Interface variants of a three-helix minibinder against a phytanoyl-CoA dioxygenase family protein

Target, a phytanoyl-CoA dioxygenase family protein from Pseudomonadota (possibly one domain of it): MLTPEEVAQYHETGQVTSAFRLDLDVISAIEEKMEALFAERTDFEELDLADSLVEIDRSWIEFARIPEILDCVEQLLGENLIVWAVECFRKKGKSSKAVPWHQDGCYWPMRPLESCTVWIALDHVTPENGCMRIIPGSHKERRLSTHVITEGDHVNLRQTVAADEMPDAVPVDVVLEPGMMSFHDVYTVHGSAPNNSGSRRAGLTIRYMPSSSYYDRKLAVELGGSPKNAVHELHLVRGIDECGRNDLYQPELAS

Starting binder, 63 residues: RKLSLEEIREKVDEFEKIANSGKASRIELEKRFEEILQLLDVDKIELYMKEVRIARELIQQSR

Folding the sequences together gives this model.
Amino acid sequence: MLTPEEVAQYHETGQVTSAFRLDLDVISAIEEKMEALFAERTDFEELDLADSLVEIDRSWIEFARIPEILDCVEQLLGENLIVWAVECFRKKGKSSKAVPWHQDGCYWPMRPLESCTVWIALDHVTPENGCMRIIPGSHKERRLSTHVITEGDHVNLRQTVAADEMPDAVPVDVVLEPGMMSFHDVYTVHGSAPNNSGSRRAGLTIRYMPSSSYYDRKLAVELGGSPKNAVHELHLVRGIDECGRNDLYQPELAS
Amino acid sequence: RKLSLEEIREKVDEFEKIANSGKASRIELEKRFEEILQLLDVDKIELYMKEVRIARELIQQSR
Repeated sequence: MLTPEEVAQYHETGQVTSAFRLDLDVISAIEEKMEALFAERTDFEELDLADSLVEIDRSWIEFARIPEILDCVEQLLGENLIVWAVECFRKKGKSSKAVPWHQDGCYWPMRPLESCTVWIALDHVTPENGCMRIIPGSHKERRLSTHVITEGDHVNLRQTVAADEMPDAVPVDVVLEPGMMSFHDVYTVHGSAPNNSGSRRAGLTIRYMPSSSYYDRKLAVELGGSPKNAVHELHLVRGIDECGRNDLYQPELAS
Repeated sequence: RKLSLEEIREKVDEFEKIANSGKASRIELEKRFEEILQLLDVDKIELYMKEVRIARELIQQSR
């Protein structure tokens, strides 16, 4: 569970780091599964990213159902929760690419646009190895800034908040120990410097939405992001589907 | 370039034969599935979701 002060920080700044750490057995299980995946998939190794994990291997959802994680997300998004994406970021070191300032929700089709991203650290995450940086309070307007396309081999994400729409506040580094989790809002402006260290930086990302939002697959296409956004497998992990319209995975029909 | 629902059903039927043959790895099935996604008329994505689920289950069962 997050403390009341941690919940308040999330709402005030758009991000919070848990003081508690997940059990080492959980971290080891994620590590083992991630290393097996990257050993098999050279395309993921080249990108430092494995996306659509649940759609590849549904057993990845088990990490998104961990009660300690769901308790924290419930404090932030409410009692009715859908997992809509699980991804793994894994860099061996010597990355030269930055992630420019952006808002995650630029191409995301849930409406109302509400989502919380959990980032589970497998390693020490520091400024030297390219930790996330956030702009505190940038989420409060509940608005997507204009994003422009950034060209060049020096960036890992080609869309960037337009310079004249960048918020004023001083950026804050998100430093993590293994087993700590970062939680950030869908509107929070964030980015990261390159990993210039000799150390791996790895984490598991789990993206939740409240079931009061509708995951609009047609809108996913209209927004022009990845075609995979239109076909994510949605899992109700806590409570009920409040909007009543979400196309949820039905395990009884699959078995 | 975009396929009708009936043409997508034909693609998924062929996918099912490949998956059930046991000769394709999960990675190969994923690549074939991504090719099918590129052929969808995405304005009608809800109409294709049954076919998408059929292909997804075959990937989940593979290895």

The structures and binding effects reported here are all computed by a model, not measured. In the modelled complex, binder helices 2 and 3 and the loop between them face the target. Binder R26, I27 and E30 lie near target R41, I56 and D57. Binder E34 and L37 meet target K228 and V231, and binder V42, I45 and M49 cover a patch formed by target R217, K218, V221, A230 and V231. Further along helix 3, binder R53 pairs with target D247, R56 lies against E55, E57 pairs with R58, and the Q60 side chain hydrogen-bonds to the backbone of V54, E55 and R58. Each variant is compared with the template, the best design so far.

Variant 1 is I27S/Q60R. In the template, I27 on helix 2 rests against target E40 and R41, while Q60 on helix 3 makes its backbone hydrogen bonds and also touches D57 and R58. Taken as a pair, I27S/Q60R appears to disfavor binding strongly in the prediction, and the template is unchanged. The model finds no binding mode it trusts, so no new contacts can be read. A likely contributor is the positive charge that Q60R brings close to target R58, though the two replacements are not separated.

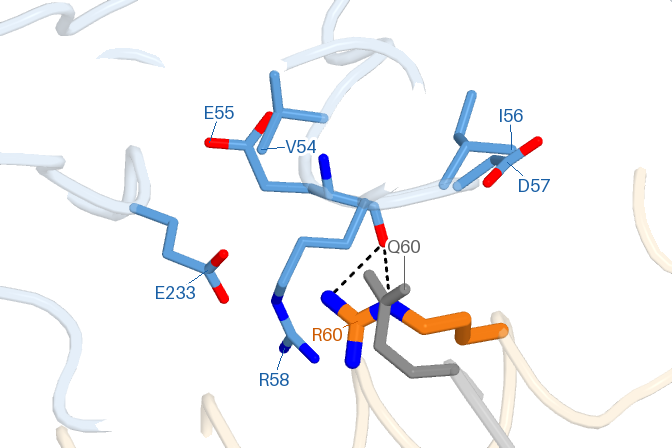
Close-up of Q60R, with the old side chain gray, the new one orange and target residues V54, E55, I56, D57, R58 and E233 blue. Only one of the repeated predictions is pictured each time, with dashes for its possible hydrogen bonds; the text goes by what most predictions agree on, which may be fewer bonds.

Variant 2 is E46L/L47D/K50R, all on helix 3. E46 only grazes target Y214 and K218, and L47 and K50 have no steady contact with the target. Here E46L/L47D/K50R is predicted to lower binding by a large margin, so none of it is kept. The modelled complex is too uncertain to show what the new side chains touch. Since the old residues contribute so little directly, the contacts do not explain the size of the loss.

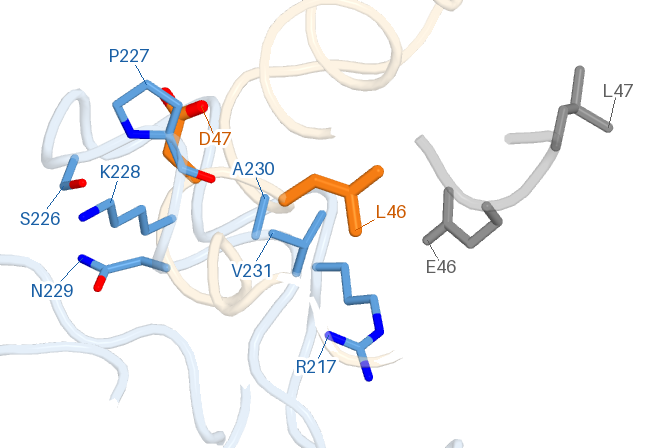
Close-up of E46L and L47D, laid onto the earlier design's pose, with target residues R217, S226, P227, K228, N229, A230 and V231.

Variant 3 is I27R/V42L/E46L. I27 rests against target E40 and R41, V42 in the loop covers V221, and E46 has its slight contact with Y214 and K218. The verdict on this change is destabilizing for binding, a large predicted loss, and the template stands. Again the model does not commit to a docked arrangement. The contacts give no firm reason, and nothing shows which of the three replacements matters most.

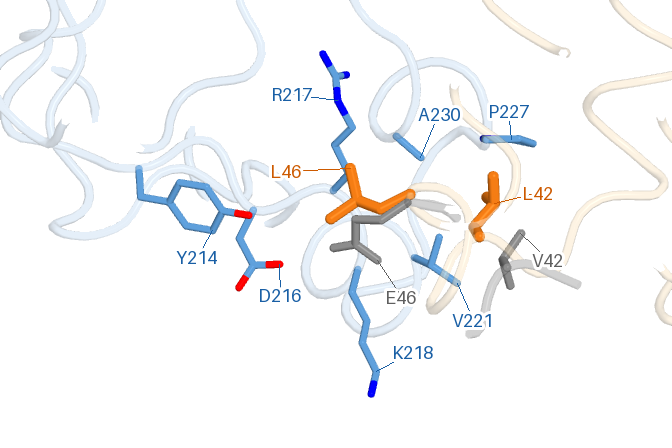
Close-up of E46L and V42L, laid onto the earlier design's pose, with target residues Y214, D216, R217, K218, V221, P227 and A230.

Variant 4 is E46W/R56N. E46 is the marginal neighbor of target Y214 and K218, and R56, a turn or so before the end of helix 3, lies against E55. Summed up in a word, E46W/R56N is predicted to be worse, and by far; the template is retained. No reliable contacts emerge for W46 or N56. One plausible factor is that asparagine is shorter than arginine and lacks the positive charge that suits target E55, but E46W changes at the same time.

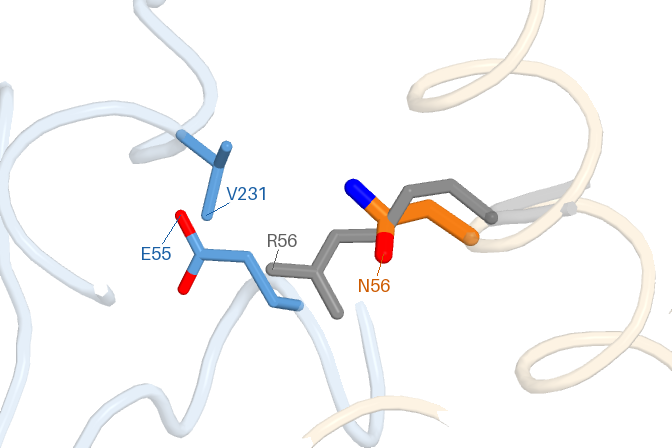
Close-up of R56N, with target residues E55 and V231.

Variant 5 is V42T/I45V. V42 covers target V221 from the loop, and I45, at the start of helix 3, packs against R217, K218 and A230. Annotation for V42T/I45V: affinity-reducing, with a large predicted effect, so the template stays as it was. This time the docked arrangement is clear. T42 keeps only a marginal touch on V221, while V45 holds R217 and K218, loses A230 and reaches V221. Binder E34 also gains packing on K228. The likely reason is reduced greasy contact, since threonine is more polar than valine and valine is smaller than isoleucine.

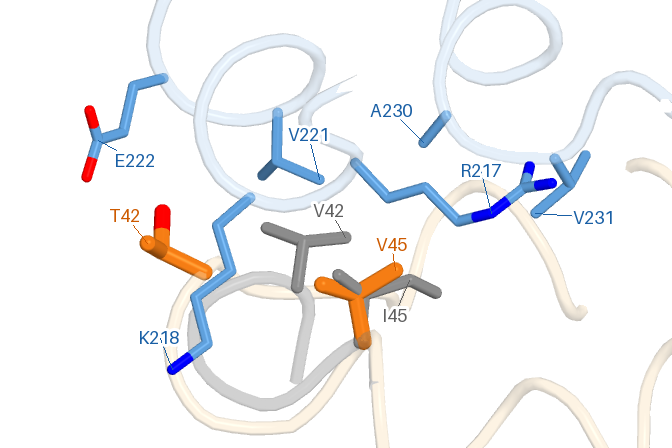
Close-up of I45V and V42T, with target residues R217, K218, V221, E222, A230 and V231.

Variant 6 is D43Q/R56Q/I59F. D43 in the loop lightly touches target K218, R56 lies against E55, and I59 on helix 3 grazes E55 and I56. For binding to the target, D43Q/R56Q/I59F is predicted to be harmful, again by a wide margin, and is dropped. The model offers no dependable placement for the new side chains. Glutamine removes a charge at both 43 and 56, each beside an oppositely charged target residue, which may account for part of the loss.

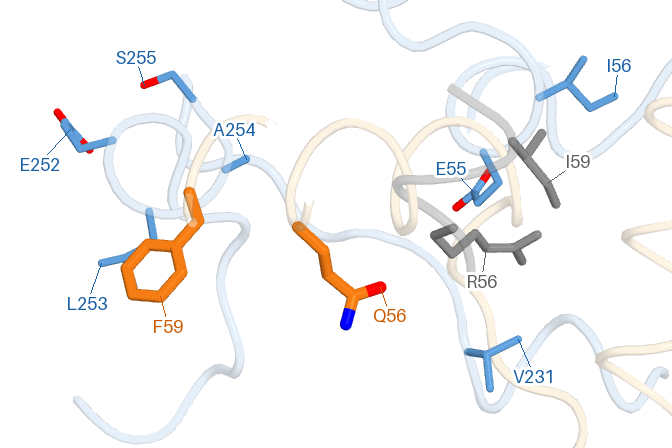
Close-up of R56Q and I59F, laid onto the earlier design's pose, with target residues E55, I56, V231, E252, L253, A254 and S255.

Variant 7 is Q38M/E46I/R63T. Q38, near the end of helix 2, just reaches target P227; E46 skims Y214 and K218; and R63, the last residue, has no steady contact. Taken together, these replacements appear to disfavor binding strongly in the prediction, and the template does not change. The variant's pose is not trustworthy enough to list contacts. With only light contacts at stake in the template, the cause remains open.

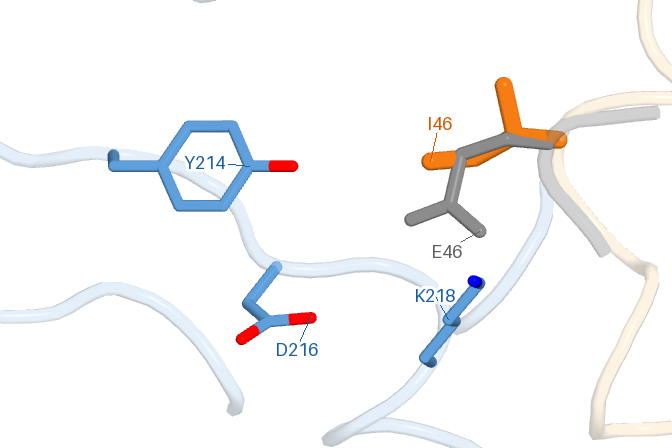
Close-up of E46I, with target residues Y214, D216 and K218.

Variant 8 is E46L/E51L, both on helix 3. E46 has only its slight contact with target Y214 and K218, and E51 has no steady contact. Here E46L/E51L is predicted to raise binding, and both leucines are carried into the template. L46 now packs on R217 and K218, while L51 still has no steady contact. Elsewhere, binder R26 gains packing on I56, and binder E34 and L37 gain packing on K228. Leucine may suit the carbon-rich stretches of the R217 and K218 side chains, but the share due to E51L is unknown.

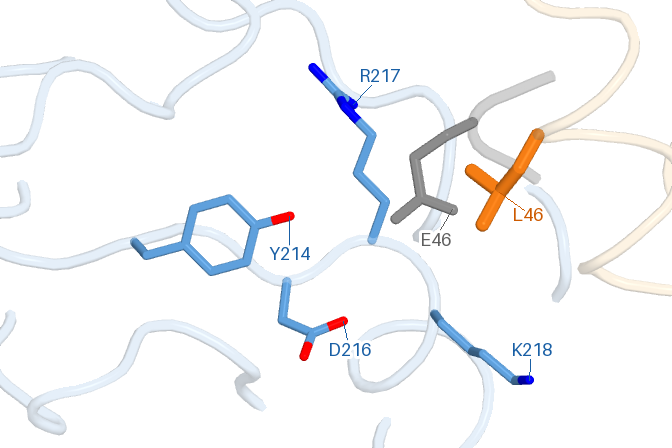
Close-up of E46L, with target residues Y214, D216, R217 and K218.

Variant 9 is L37Q/V42F/L46W. Binder L37 packs on target K228 and V231, V42 on K218 and V221, and L46 on R217 and K218. The verdict on this change is destabilizing for binding, with a large predicted drop, and the template is kept. The contacts of the three new residues cannot be assigned with confidence. Glutamine at 37 sets a polar group where leucine met greasy V231, a reasonable partial cause, though the two larger aromatic side chains arrive together with it.

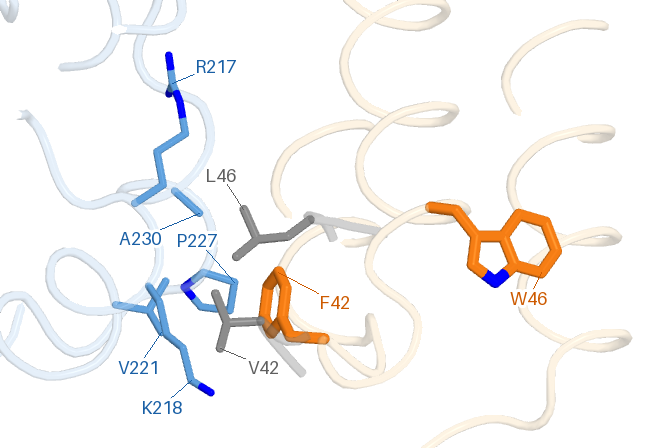
Close-up of V42F and L46W, laid onto the earlier design's pose, with target residues R217, K218, V221, P227 and A230.

Variant 10 is K17R/I27R. K17 on helix 1 has no steady contact, whereas binder I27 now packs on target L37, E40, R41 and I56. Summed up in a word, K17R/I27R is predicted to be much worse, and neither replacement is kept. The pose is nevertheless clear: R27 forms a salt bridge with target D43 and packs on R41, whose like charge is close by. Binder E30 gains a salt bridge with R41, while binder R26 loses its salt bridge with D57 and its packing on I56, gaining a hydrogen bond to the I56 backbone. The hydrogen bond from the R56 side chain moves from the backbone of E55 to that of V231. With gains and losses so mixed, the contacts do not settle the cause.

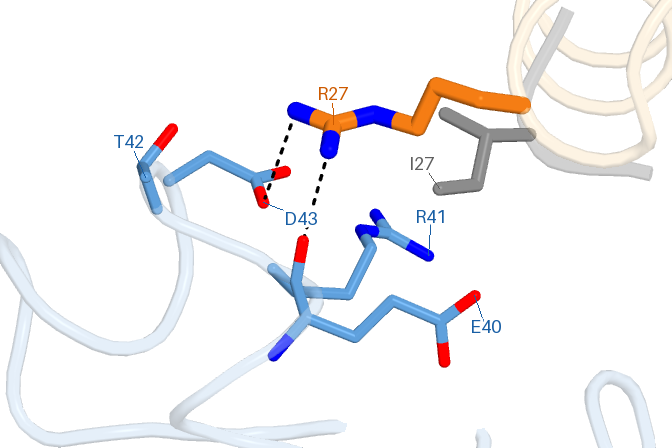
Close-up of I27R, with the old binder laid onto the new pose and target residues E40, R41, T42 and D43.

Variant 11 is I27K/L37P/V42L. Binder I27 packs on target L37, E40, R41 and I56; binder L37 on K228 and V231; and V42 on K218 and V221. Annotation for I27K/L37P/V42L: affinity-reducing, by a large predicted margin, with the template unchanged. No well-defined interface is recovered. Proline at 37 gives up much of leucine's greasy surface, which probably hurts, although the effect of each replacement remains unresolved.

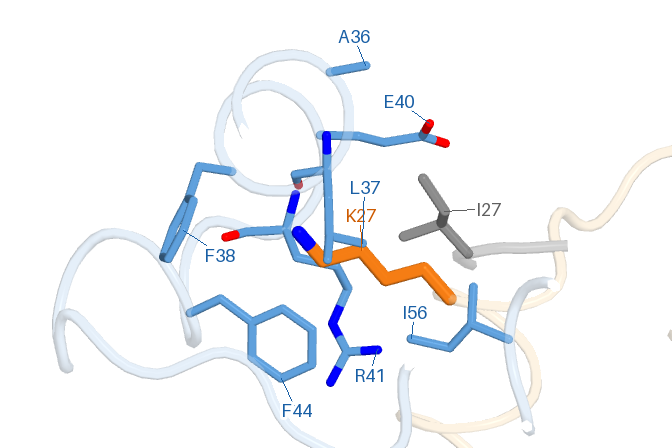
Close-up of I27K, laid onto the earlier design's pose, with target residues A36, L37, F38, E40, R41, F44 and I56.

Variant 12 is I27A/L40V. I27 has the same four target neighbors, and L40, in the loop after helix 2, slightly touches P227. For binding to the target, I27A/L40V is predicted to be harmful, and severely so; the template remains. The model cannot place this variant with assurance. Alanine is much smaller than isoleucine and probably leaves the contacts around target R41 and I56 underfilled, with L40V as a possible second factor.

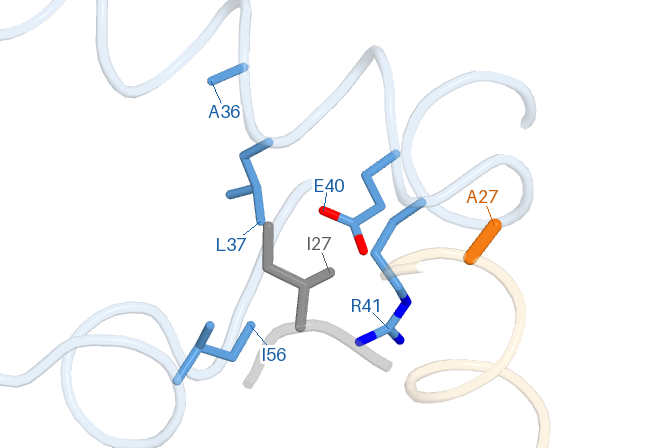
Close-up of I27A, laid onto the earlier design's pose, with target residues A36, L37, E40, R41 and I56.

Variant 13 is L40E/L46I/Q60D. L40 has its faint contact with target P227, L46 packs on R217 and K218, and Q60 binds the backbone of V54, E55 and R58 while touching D57 and R58. Taken together, the three replacements appear to disfavor binding, with a large predicted loss, and are discarded. No contact pattern can be relied on. Aspartate at 60 is shorter than glutamine and adds negative charge near target D57, a likely but unisolated problem.

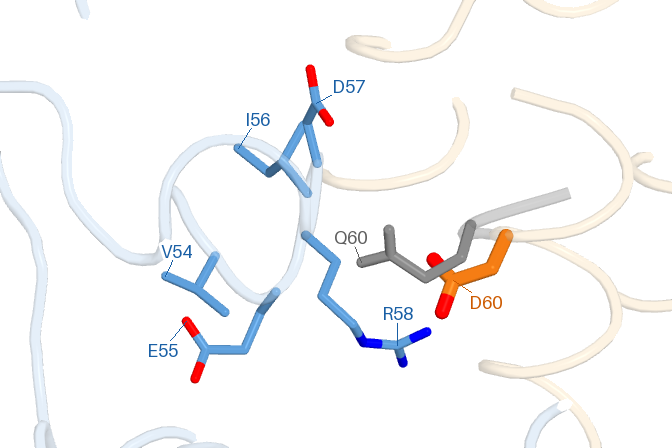
Close-up of Q60D, laid onto the earlier design's pose, with target residues V54, E55, I56, D57 and R58.

Variant 14 is I27R/V42L/S62A. I27 packs on target L37, E40, R41 and I56, V42 packs on K218 and V221, and S62 near the chain end has no steady contact. Here I27R/V42L/S62A is predicted to raise binding, and all three replacements enter the template. R27 lies near like-charged R41, L42 keeps both of its partners, and A62 remains without steady contact. Binder E30 gains a salt bridge with R41, L37 gains packing on P227, and I45 gains packing on R217. In exchange, binder R26 loses I56 and D57, and E34 loses a salt bridge with R41. The added greasy packing may outweigh these losses, but no single replacement can be credited.

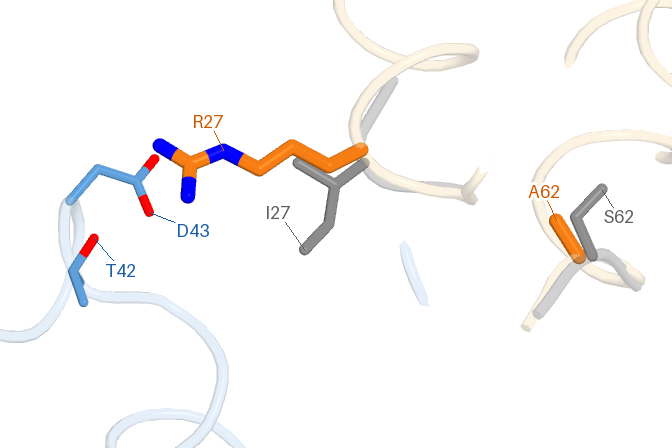
Close-up of I27R and S62A, with the old binder laid onto the new pose and target residues T42 and D43.

Variant 15 is L5P/E34D/L47D. L5 on helix 1 and L47 on helix 3 have no steady contact, while E34 on helix 2 packs on target K228. The verdict on this change is stabilizing for binding, as a prediction, and all three replacements are carried forward. D34 now forms a salt bridge with K228; P5 and D47 still have no steady contact. Opposite charges at 34 and K228 offer a plausible reason, but L5P and L47D could also contribute.

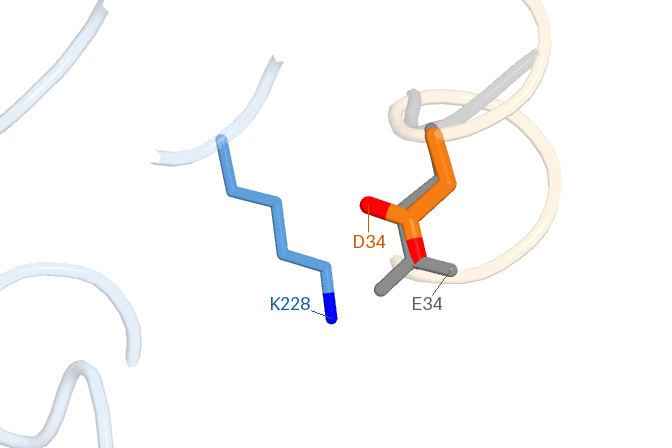
Close-up of E34D, with target residue K228.

The last template is the overall best and is predicted to bind far better than the starting design. It carries L5P, I27R, E34D, V42L, E46L, L47D, E51L and S62A.

Final binder: RKLSPEEIREKVDEFEKIANSGKASRRELEKRFDEILQLLDLDKILDYMKLVRIARELIQQAR

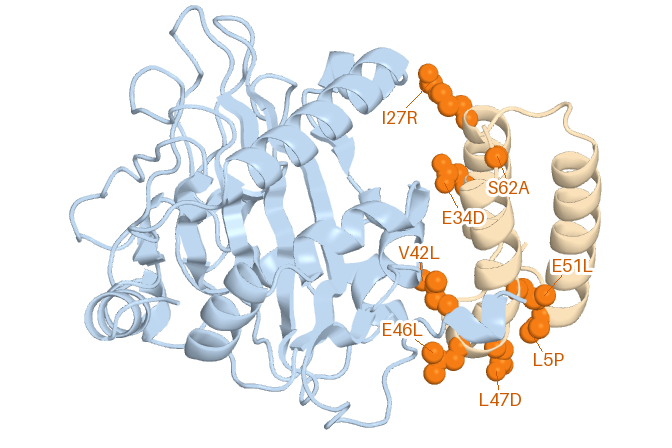
The whole final complex, with the target pale blue, the binder pale orange and the side chains that differ from the start shown as orange spheres.

What this target wants from a binder, as far as the predictions show, is a greasy center framed by matched charges. Binder L37, L42, I45, M49 and V52 form that center against target P227, V231, A230, V221 and the side chains of R217, K218 and K228. The predictions favor keeping these positions greasy: variants with polar glutamine or proline at 37, or threonine at 42, all lose, though always alongside other replacements. Position 46 tolerates leucine in the best design, while variants with tryptophan or isoleucine there fail in company.

Around the center, the predictions favor acidic side chains at 30, 34 and 43, facing target R41, K228 and K218, and at 57, facing R58. Arginine at 56 suits target E55, and both uncharged substitutes appear in losing variants. Glutamine at 60 is best left alone, since neither a positive nor a negative replacement is favored. Position 27 depends on context: small side chains lose there, and arginine appears in both losing and winning combinations. In the final model it pairs with target D43 despite the nearby like charge of R41.